Scientist: Which surface of the target, an S24 family peptidase from Alistipes, does this nanobody cover?

The target sequence is: METTLIPKCDGGLRIVGDSMYPLLKSGDIVFYKQVHDIMHSIIWGEMYLISFYIDGDEYVSGKYLQKSDIPDHIVLVSYNEHHKPMEIHINRIRALAFIKASLRLNSLK

The starting nanobody is: DVQLVESGGGLVQAGGSLRLSCAASGFTFSNSDMYWGRQAPGKGREWVSGIDRSGIIKAYASSVKGRFTISRDNAKNTLYLQMNNLKPEDTALYYCVKTRQQLIHGPPFGGGKDYWGQGTQVTVSS

A model of the two together, with the target as the first chain:
């Protein structure tokens, strides 16, 4: 099943973890278009694919981005309410992308 | 220890065909999305084609679409690239890649660490 049905985007990767459950489940494939001007292009309250660092470890996750009361910080909000919001400095962001589409394959493990 | 061993490269005339293989070990191959990359002389690495763990989703760079076919055999822990109608600009070191970010389409997002094979040389003469 080769296809060119993937929407125009910069790439696609498989989500891990449950921070966006049940909107996005672990194993879902997201197709994304990269945001190059992080400081000026965020639409607050929208869902993004974000790569960020905590204590030297990189995390890639879907998150809603919200304004912070702290200068140069943003708030990462998970759809899954069991994940508490995180406030991070913008310099911890490695990459940011708008999610264009998602795909869930229902296959045996 | 992740191991990726590519084979099947060689010298071929333009218009010819080659089939590359990548033997994978040291991880559960059937749970890994995979891709082929290449590096031409004097150029950076280029994503060529990706395939999901089930073999259902396949993606290709525009420069190879319609000429290359990616496939996998999960029973044999092997990734394949069938290359048809080869052109001199396809000359490169080809390598299979296991990505930690489970990348299926396009270049890596963020700074994730990939595992690369040593590669197999493909040389296309005009």
């Amino acid at each position: 099943m080769e296809t060119t049905l993937i929407p125009k985007c910069d790439g696609g990767l498989r989500i891990v973890g449950d921070s966006m459950y049940p909107l996005l489940k672990s194993g879902d494939i997201v197709f994304y278009k990269q945001v190059h001007d992080i400081m000026h292009s965020i639409i607050w309250g929208e869902m993004y694919l974000i790569s960020f660092y905590i204590d030297g470890d990189e995390y890639v996750s879907g998150k809603y981005l919200q304004k912070s009361d702290i200068p140069d910080h943003i708030v990462l909000v998970s759809y899954n309410e069991h994940h508490k919001p995180m406030e991070i400095h913008i310099n911890r962001i490695r990459a940011l992308a708008f999610i264009k589409a998602s795909l869930r394959l229902n296959s045996l493990k | 220890d992740v191991q990726l061993v590519e084979s099947g490269g060689g010298l071929v005339q333009a218009g010819g065909s080659l089939r590359l293989s990548c033997a994978a070990s040291g991880f559960t191959f059937s749970n890994s999305d995979m891709y082929w990359g290449r590096q031409a002389p004097g150029k950076g690495r280029e994503w060529v084609s990706g395939i999901d763990r089930s073999g259902i989703i396949k993606a290709y760079a525009s420069s190879v679409k319609g000429r290359f076919t990616i496939s996998r055999d999960n029973a044999k822990n092997t990734l394949y690239l069938q290359m048809n109608n080869l052109k001199p600009e396809d000359t490169a070191l080809y390598y299979c890649v296991k990505t930690r970010q489970q990348l299926i389409h396009g270049p890596p997002f963020g700074g994730g660490k990939d595992y690369w094979g040593q590669g197999t040389q493909v040389t296309v003469s005009s």

Colleague: A patch made mostly of strands, plus the nearby N-terminus. All structures and binding changes here are a model's assessment of predicted interfaces, not measurements. Numbering runs sequentially along each chain, without an antibody scheme, and residues are the binder's unless called the target's.

Scientist: Asp33 in CDR1 forms a salt bridge with target Arg14. In CDR2, Ile56 grazes target Met1, and Ile57 rests on target Leu103 and Leu105. Are D33Y, I56V and I57V together a help, a hindrance, or neither?

Colleague: A predicted hindrance, with no reliable placement on the target. Losing the salt bridge may matter, but the swaps aren't separated.

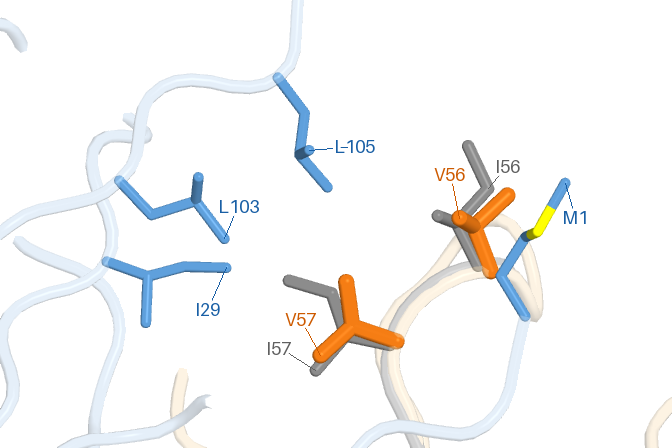
I57V and I56V overlaid on the earlier pose near target Met1, Leu103 and Leu105, with old side chains gray, new ones orange and target residues blue. In every panel, a dashed line is a polar contact in that particular model; the text counts only contacts that most of the models share.

Scientist: Binder Leu103, in CDR3, only brushes target Gly12, Leu13 and Tyr32. How does L103Q affect recognition?

Colleague: Predicted recognition improves greatly, making this mutant the incumbent, the design that swaps now build on. Gln103 hydrogen-bonds to target Tyr32 and the backbone of target Gly12. Its amide probably satisfies polar groups that leucine cannot.

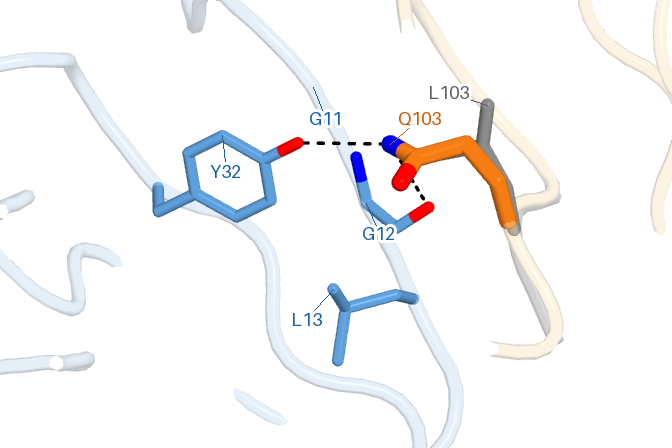
L103Q beside target Gly12, Leu13 and Tyr32.

Scientist: Gln101 rests on target Val60, while His105 touches target Gly11 and pairs backbones with target Gly12. Good or bad: Q101L and H105F, with the reversal Q103L?

Colleague: Bad, by prediction. Phe105 adds contacts including target Met1 and Phe31, but Leu101 merely grazes target Arg14, and position 103 loses its hydrogen bonds. That loss plausibly outweighs the added packing.

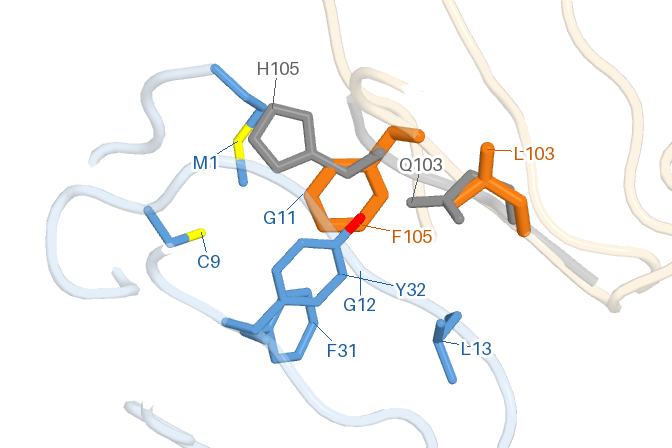
H105F and Q103L near target Met1, Gly12, Phe31 and Tyr32.

Scientist: Arg53 in CDR2 lies against target Arg14, positive beside positive. Is the R53H mutant a weaker or stronger partner?

Colleague: Weaker, the model suggests. His53 removes the charge conflict and hydrogen-bonds to target Arg14, so the contacts don't readily explain it. Perhaps arginine's packing is worth more.

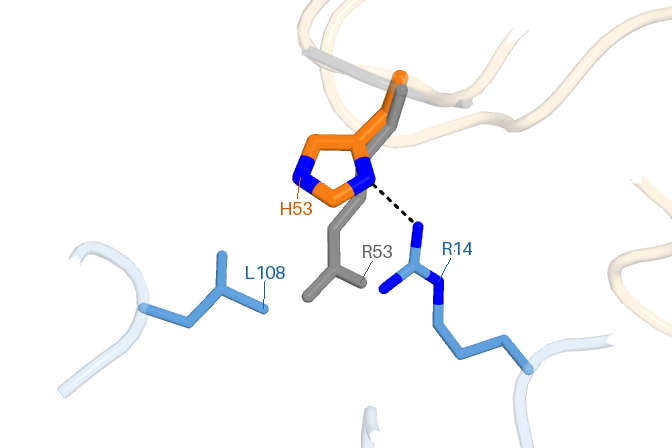
R53H beside target Arg14 and Leu108.

Scientist: Back to His105, against target Gly11 and Gly12. Should H105K be avoided?

Colleague: No, it boosts predicted binding and joins the incumbent. Lys105 keeps those contacts and also reaches target Cys9, probably helped by its long, flexible chain.

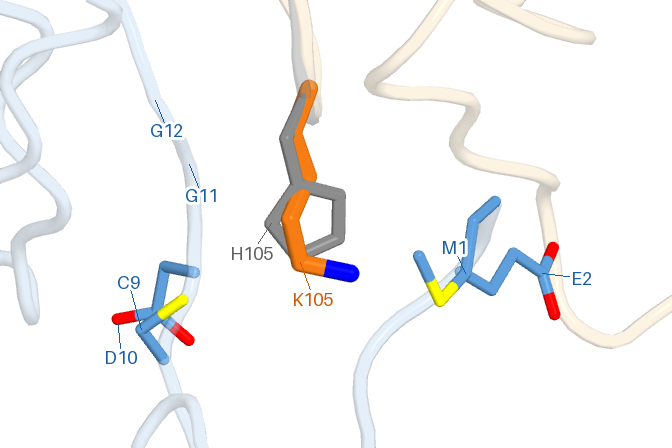
H105K near target Cys9, Gly11 and Gly12.

Scientist: Ile104 pairs backbones with target Gly12 and leans on target Ile29. Your verdict on I104D?

Colleague: A major hindrance in the model, which finds no dependable pose. Aspartate likely pays heavily for putting a charge against a hydrophobic side chain.

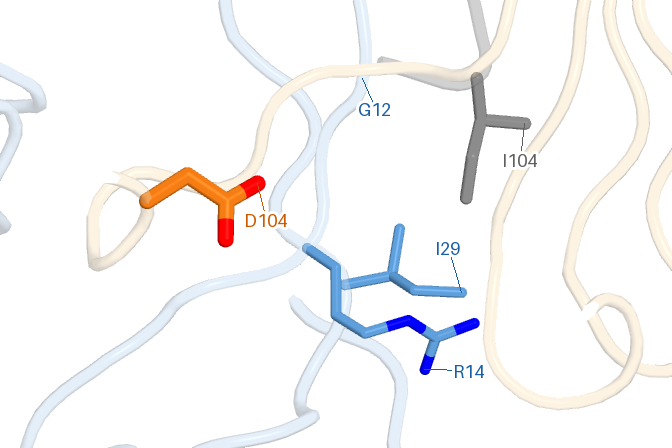
I104D overlaid on the earlier pose near target Gly12, Arg14 and Ile29.

Scientist: Gln101 still sits against target Val60. What does Q101I do to recognition?

Colleague: Computed recognition looks essentially the same, so the incumbent stays. Ile101 touches target Leu13 as well as Val60, but Gln103 loses its own contact with that leucine, perhaps an even trade.

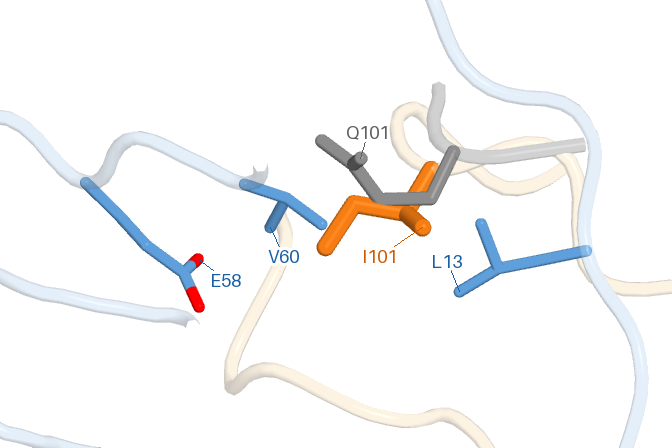
Q101I near target Leu13, Glu58 and Val60.

Scientist: Asp52 skims target Arg14 and Leu105, Ser54 skims that same leucine, and Gly111's backbone hydrogen-bonds to target Glu58. Good or bad: D52N, S54V and G111Y?

Colleague: Very bad, as modelled, and the binder's placement becomes uncertain. Tyrosine might crowd the loop, or the lost negative charge near target Arg14 might matter.

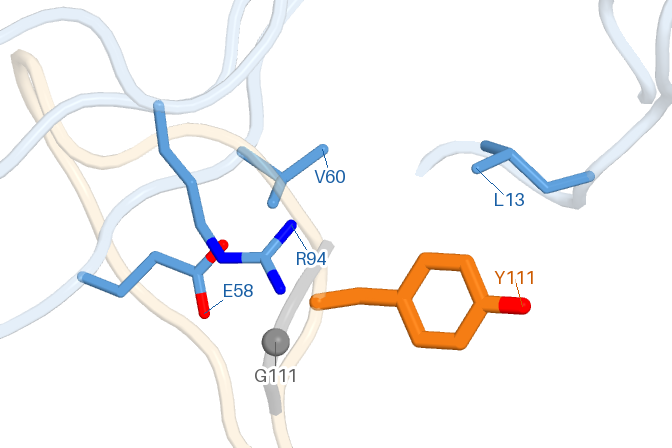
G111Y overlaid on the earlier pose near target Glu58, Val60 and Arg94.

Scientist: Gly112's backbone also bonds to target Glu58. Does G112T make a weaker or stronger partner?

Colleague: Neither, by prediction, and it isn't kept. The backbone bond persists, suggesting there is room for a small side chain.

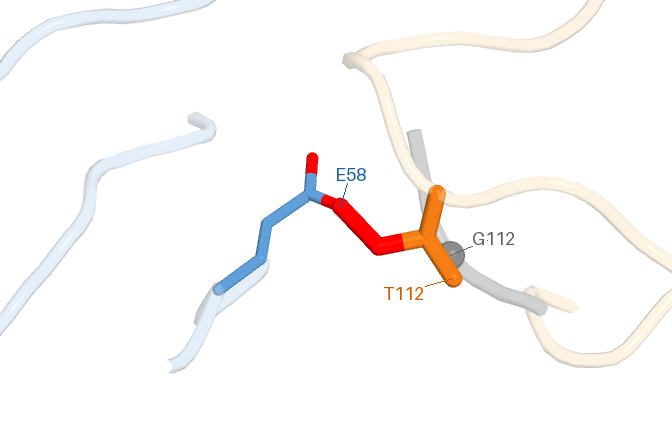
G112T beside target Glu58.

Scientist: Asp33, Ile104 and Gly111 meet target Arg14, Ile29 and Glu58, respectively. Should the combination D33Y, I104V and G111V be avoided?

Colleague: Yes, expected binding drops sharply, and no trustworthy pose emerges. A lost charge, trimmed packing and a stiffer loop could each contribute.

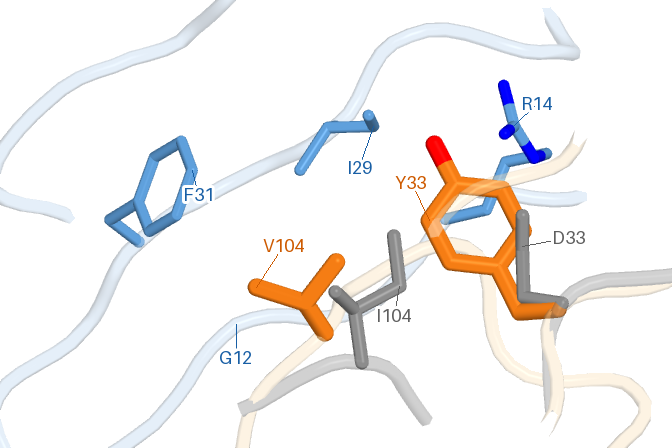
I104V and D33Y overlaid on the earlier pose near target Gly12, Arg14 and Ile29.

Scientist: Ile57 lies on target Leu103 and Leu105. Is I57L a help or a hindrance?

Colleague: Neither, really, in the model, so the incumbent stands. Leu57 keeps target Leu103, leaves target Leu105 and reaches target Met1, Thr3, Ile29 and Phe31. Touching more residues need not mean a better fit.

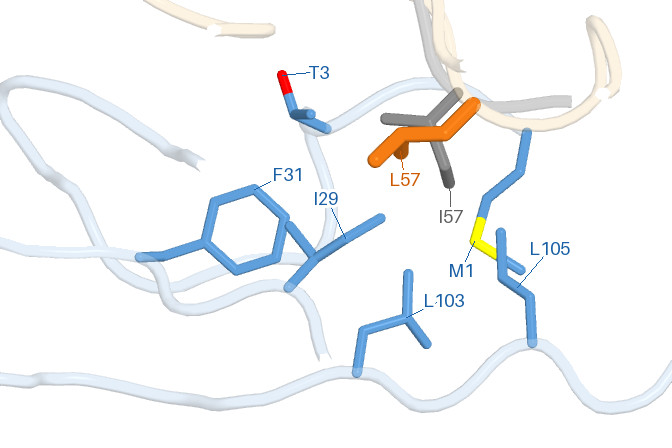
I57L among target Met1, Thr3, Ile29, Phe31, Leu103 and Leu105.

Scientist: How does recognition respond to D33W alone, at the salt bridge with target Arg14?

Colleague: Predicted recognition suffers badly, with no convincing binding arrangement. Tryptophan is uncharged and bulky, and either property could be responsible. Both mutants containing D33Y fit that reading.

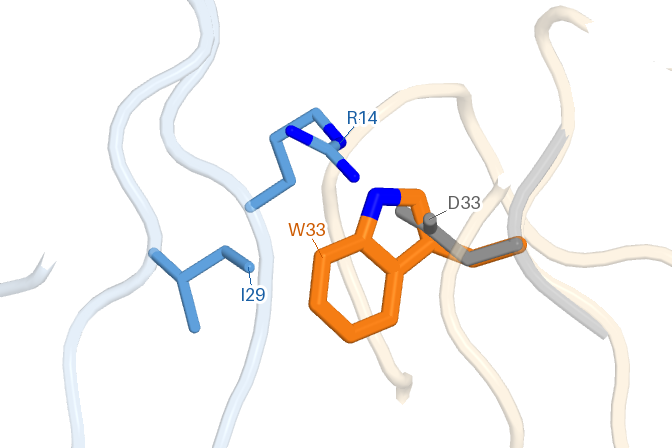
D33W overlaid on the earlier pose near target Arg14 and Ile29.

Scientist: Phe109 nestles among target Leu13, Tyr32, Leu49, Ile50, Ser51, Val60, Ala95, Leu96 and Ala97. Good or bad: F109V?

Colleague: Very bad, the prediction says, leaving the pose unresolved. Valine is probably too small to fill this largely hydrophobic pocket.

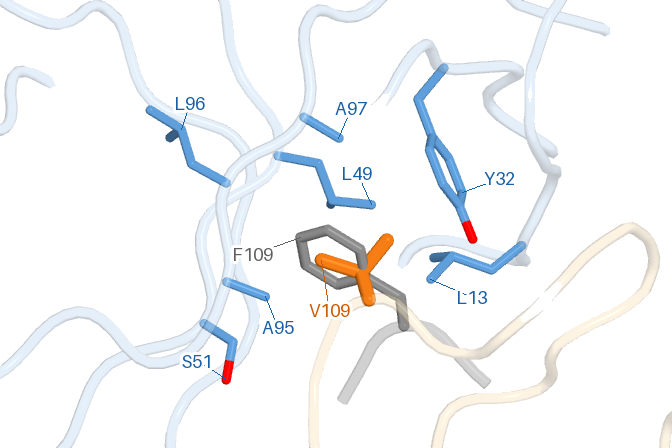
F109V among target Leu13, Tyr32, Leu49 and Leu96.

Scientist: Arg53 lies against target Arg14, Arg100 has no consistent partner, and Gln103 bonds to target Gly12 and Tyr32 while touching target Leu13. Weaker or stronger with R53Y, R100N and Q103L?

Colleague: Weaker, as computed. Tyr53 hardly reaches target Arg14, though Asp52 gains a salt bridge there, and Asn100 remains unengaged. Binder Leu103 keeps only the packing, so the missing hydrogen bonds are again a plausible cause.

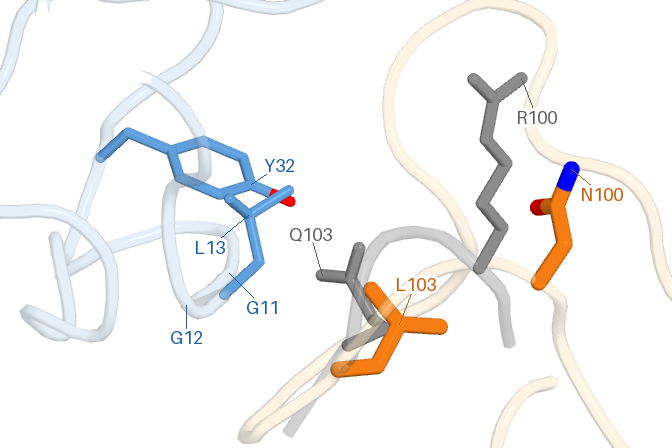
Q103L and R100N, shown with target Gly12, Leu13 and Tyr32.

Scientist: Ile57 contacts target Leu103 and Leu105, Pro107 brushes target Asp10 and Tyr32, and Phe109 occupies its pocket. Should I57V with P107G and F109I be avoided?

Colleague: Yes, predicted binding falls steeply, without a settled pose. Losing the aromatic ring would echo F109V, though glycine may also loosen the loop.

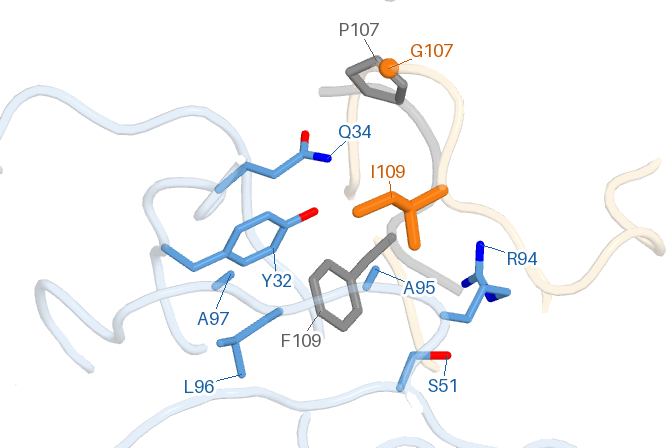
F109I and P107G near target Tyr32, Ser51, Ala95 and Leu96.

Scientist: Take Asp52 near target Arg14, Phe109 in the pocket and Gly111 on target Glu58. Your verdict on D52E, F109E and G111S?

Colleague: A large predicted hindrance, with no credible docking. Burying glutamate in a hydrophobic pocket is the likeliest problem, although it isn't isolated.

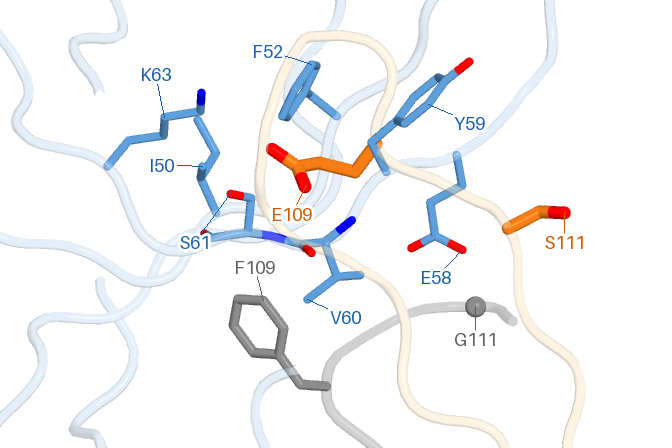
F109E and G111S overlaid on the earlier pose near target Ile50, Glu58 and Val60.

Scientist: Ile104 engages target Gly12 and Ile29. How does I104V alone affect recognition?

Colleague: Modelled recognition suffers. Val104 retains the backbone bond but loses target Ile29, suggesting that isoleucine's extra carbon supplies useful reach. Elsewhere, Asp52 gains a salt bridge to target Arg14, and Gln101 leaves target Val60.

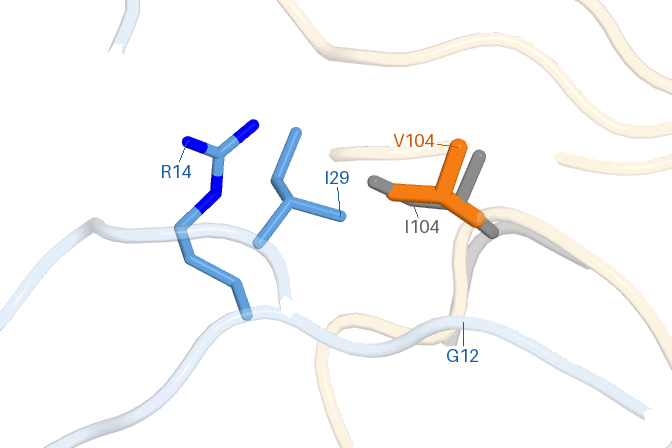
I104V near target Gly12, Arg14 and Ile29.

Scientist: Gln102 lies against target Arg14 and pairs backbones with it, Ile57 touches target Leu103 and Leu105, and Gly112 bonds to target Glu58. Good or bad: I57L, Q102H and G112T?

Colleague: Good, by prediction, and this mutant becomes the incumbent. Leu57 spreads its packing as before, His102 keeps glutamine's contacts, and Thr112 adds a side-chain hydrogen bond to target Glu58. Asp52 bridges to target Arg14, while Gln103 slips off target Leu13. I57L and G112T are each neutral alone, so the gain could come from His102 or from the combination.

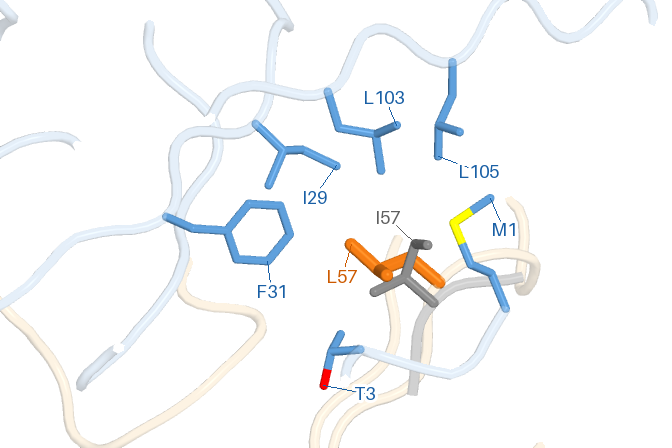
I57L among target Met1, Thr3, Ile29, Phe31 and Leu103.

Scientist: Gly111 holds target Glu58 through its backbone. Is the G111R mutant a weaker or stronger partner?

Colleague: Apparently neither, in the model, so glycine stays. Arg111 keeps the bond and lies against target Arg94, where repulsion may cancel the added packing. Size alone evidently isn't prohibitive here.

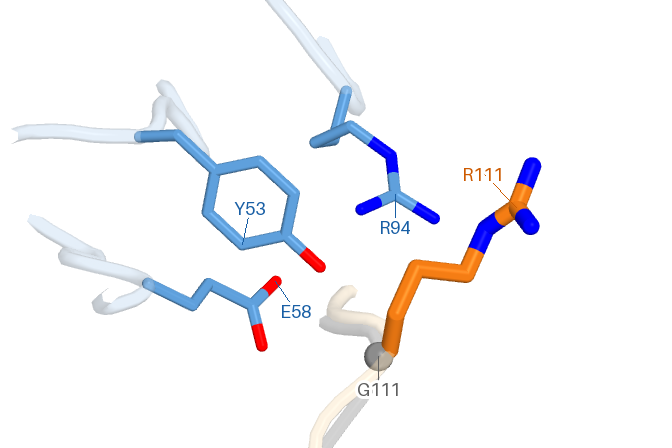
G111R near target Tyr53, Glu58 and Arg94.

Scientist: Which design comes out best overall?

Colleague: The one carrying I57L, Q102H, L103Q, H105K and G112T. Its interface is confidently modelled, and it is predicted to bind far better than the start.

Its sequence is: DVQLVESGGGLVQAGGSLRLSCAASGFTFSNSDMYWGRQAPGKGREWVSGIDRSGILKAYASSVKGRFTISRDNAKNTLYLQMNNLKPEDTALYYCVKTRQHQIKGPPFGGTKDYWGQGTQVTVSS

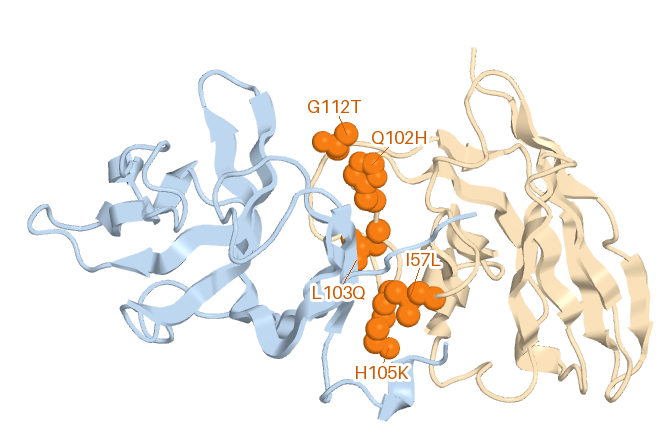
The whole final complex, with the target pale blue, the binder pale orange and side chains that differ from the start as orange spheres.

Scientist: What does this target want from a binder?

Colleague: The predictions favor a CDR3 that pairs backbones with target Gly12 and Arg14 and supplies well-fitted hydrophobic side chains: Phe109 in the pocket and Ile104 against target Ile29. Position 103 does best with glutamine's hydrogen-bonding amide, the clearest single gain, and position 105 with lysine's reach.

Around target Arg14, they favor acidic Asp33, probably supported by Asp52, and retaining Arg53 despite its charge. Positions 111 and 112 hold target Glu58 through their backbones and tolerate some variation, while position 57 accepts isoleucine or leucine.

They argue against shrinking or charging positions 104 and 109, putting an aromatic ring at 33, or returning 103 to leucine.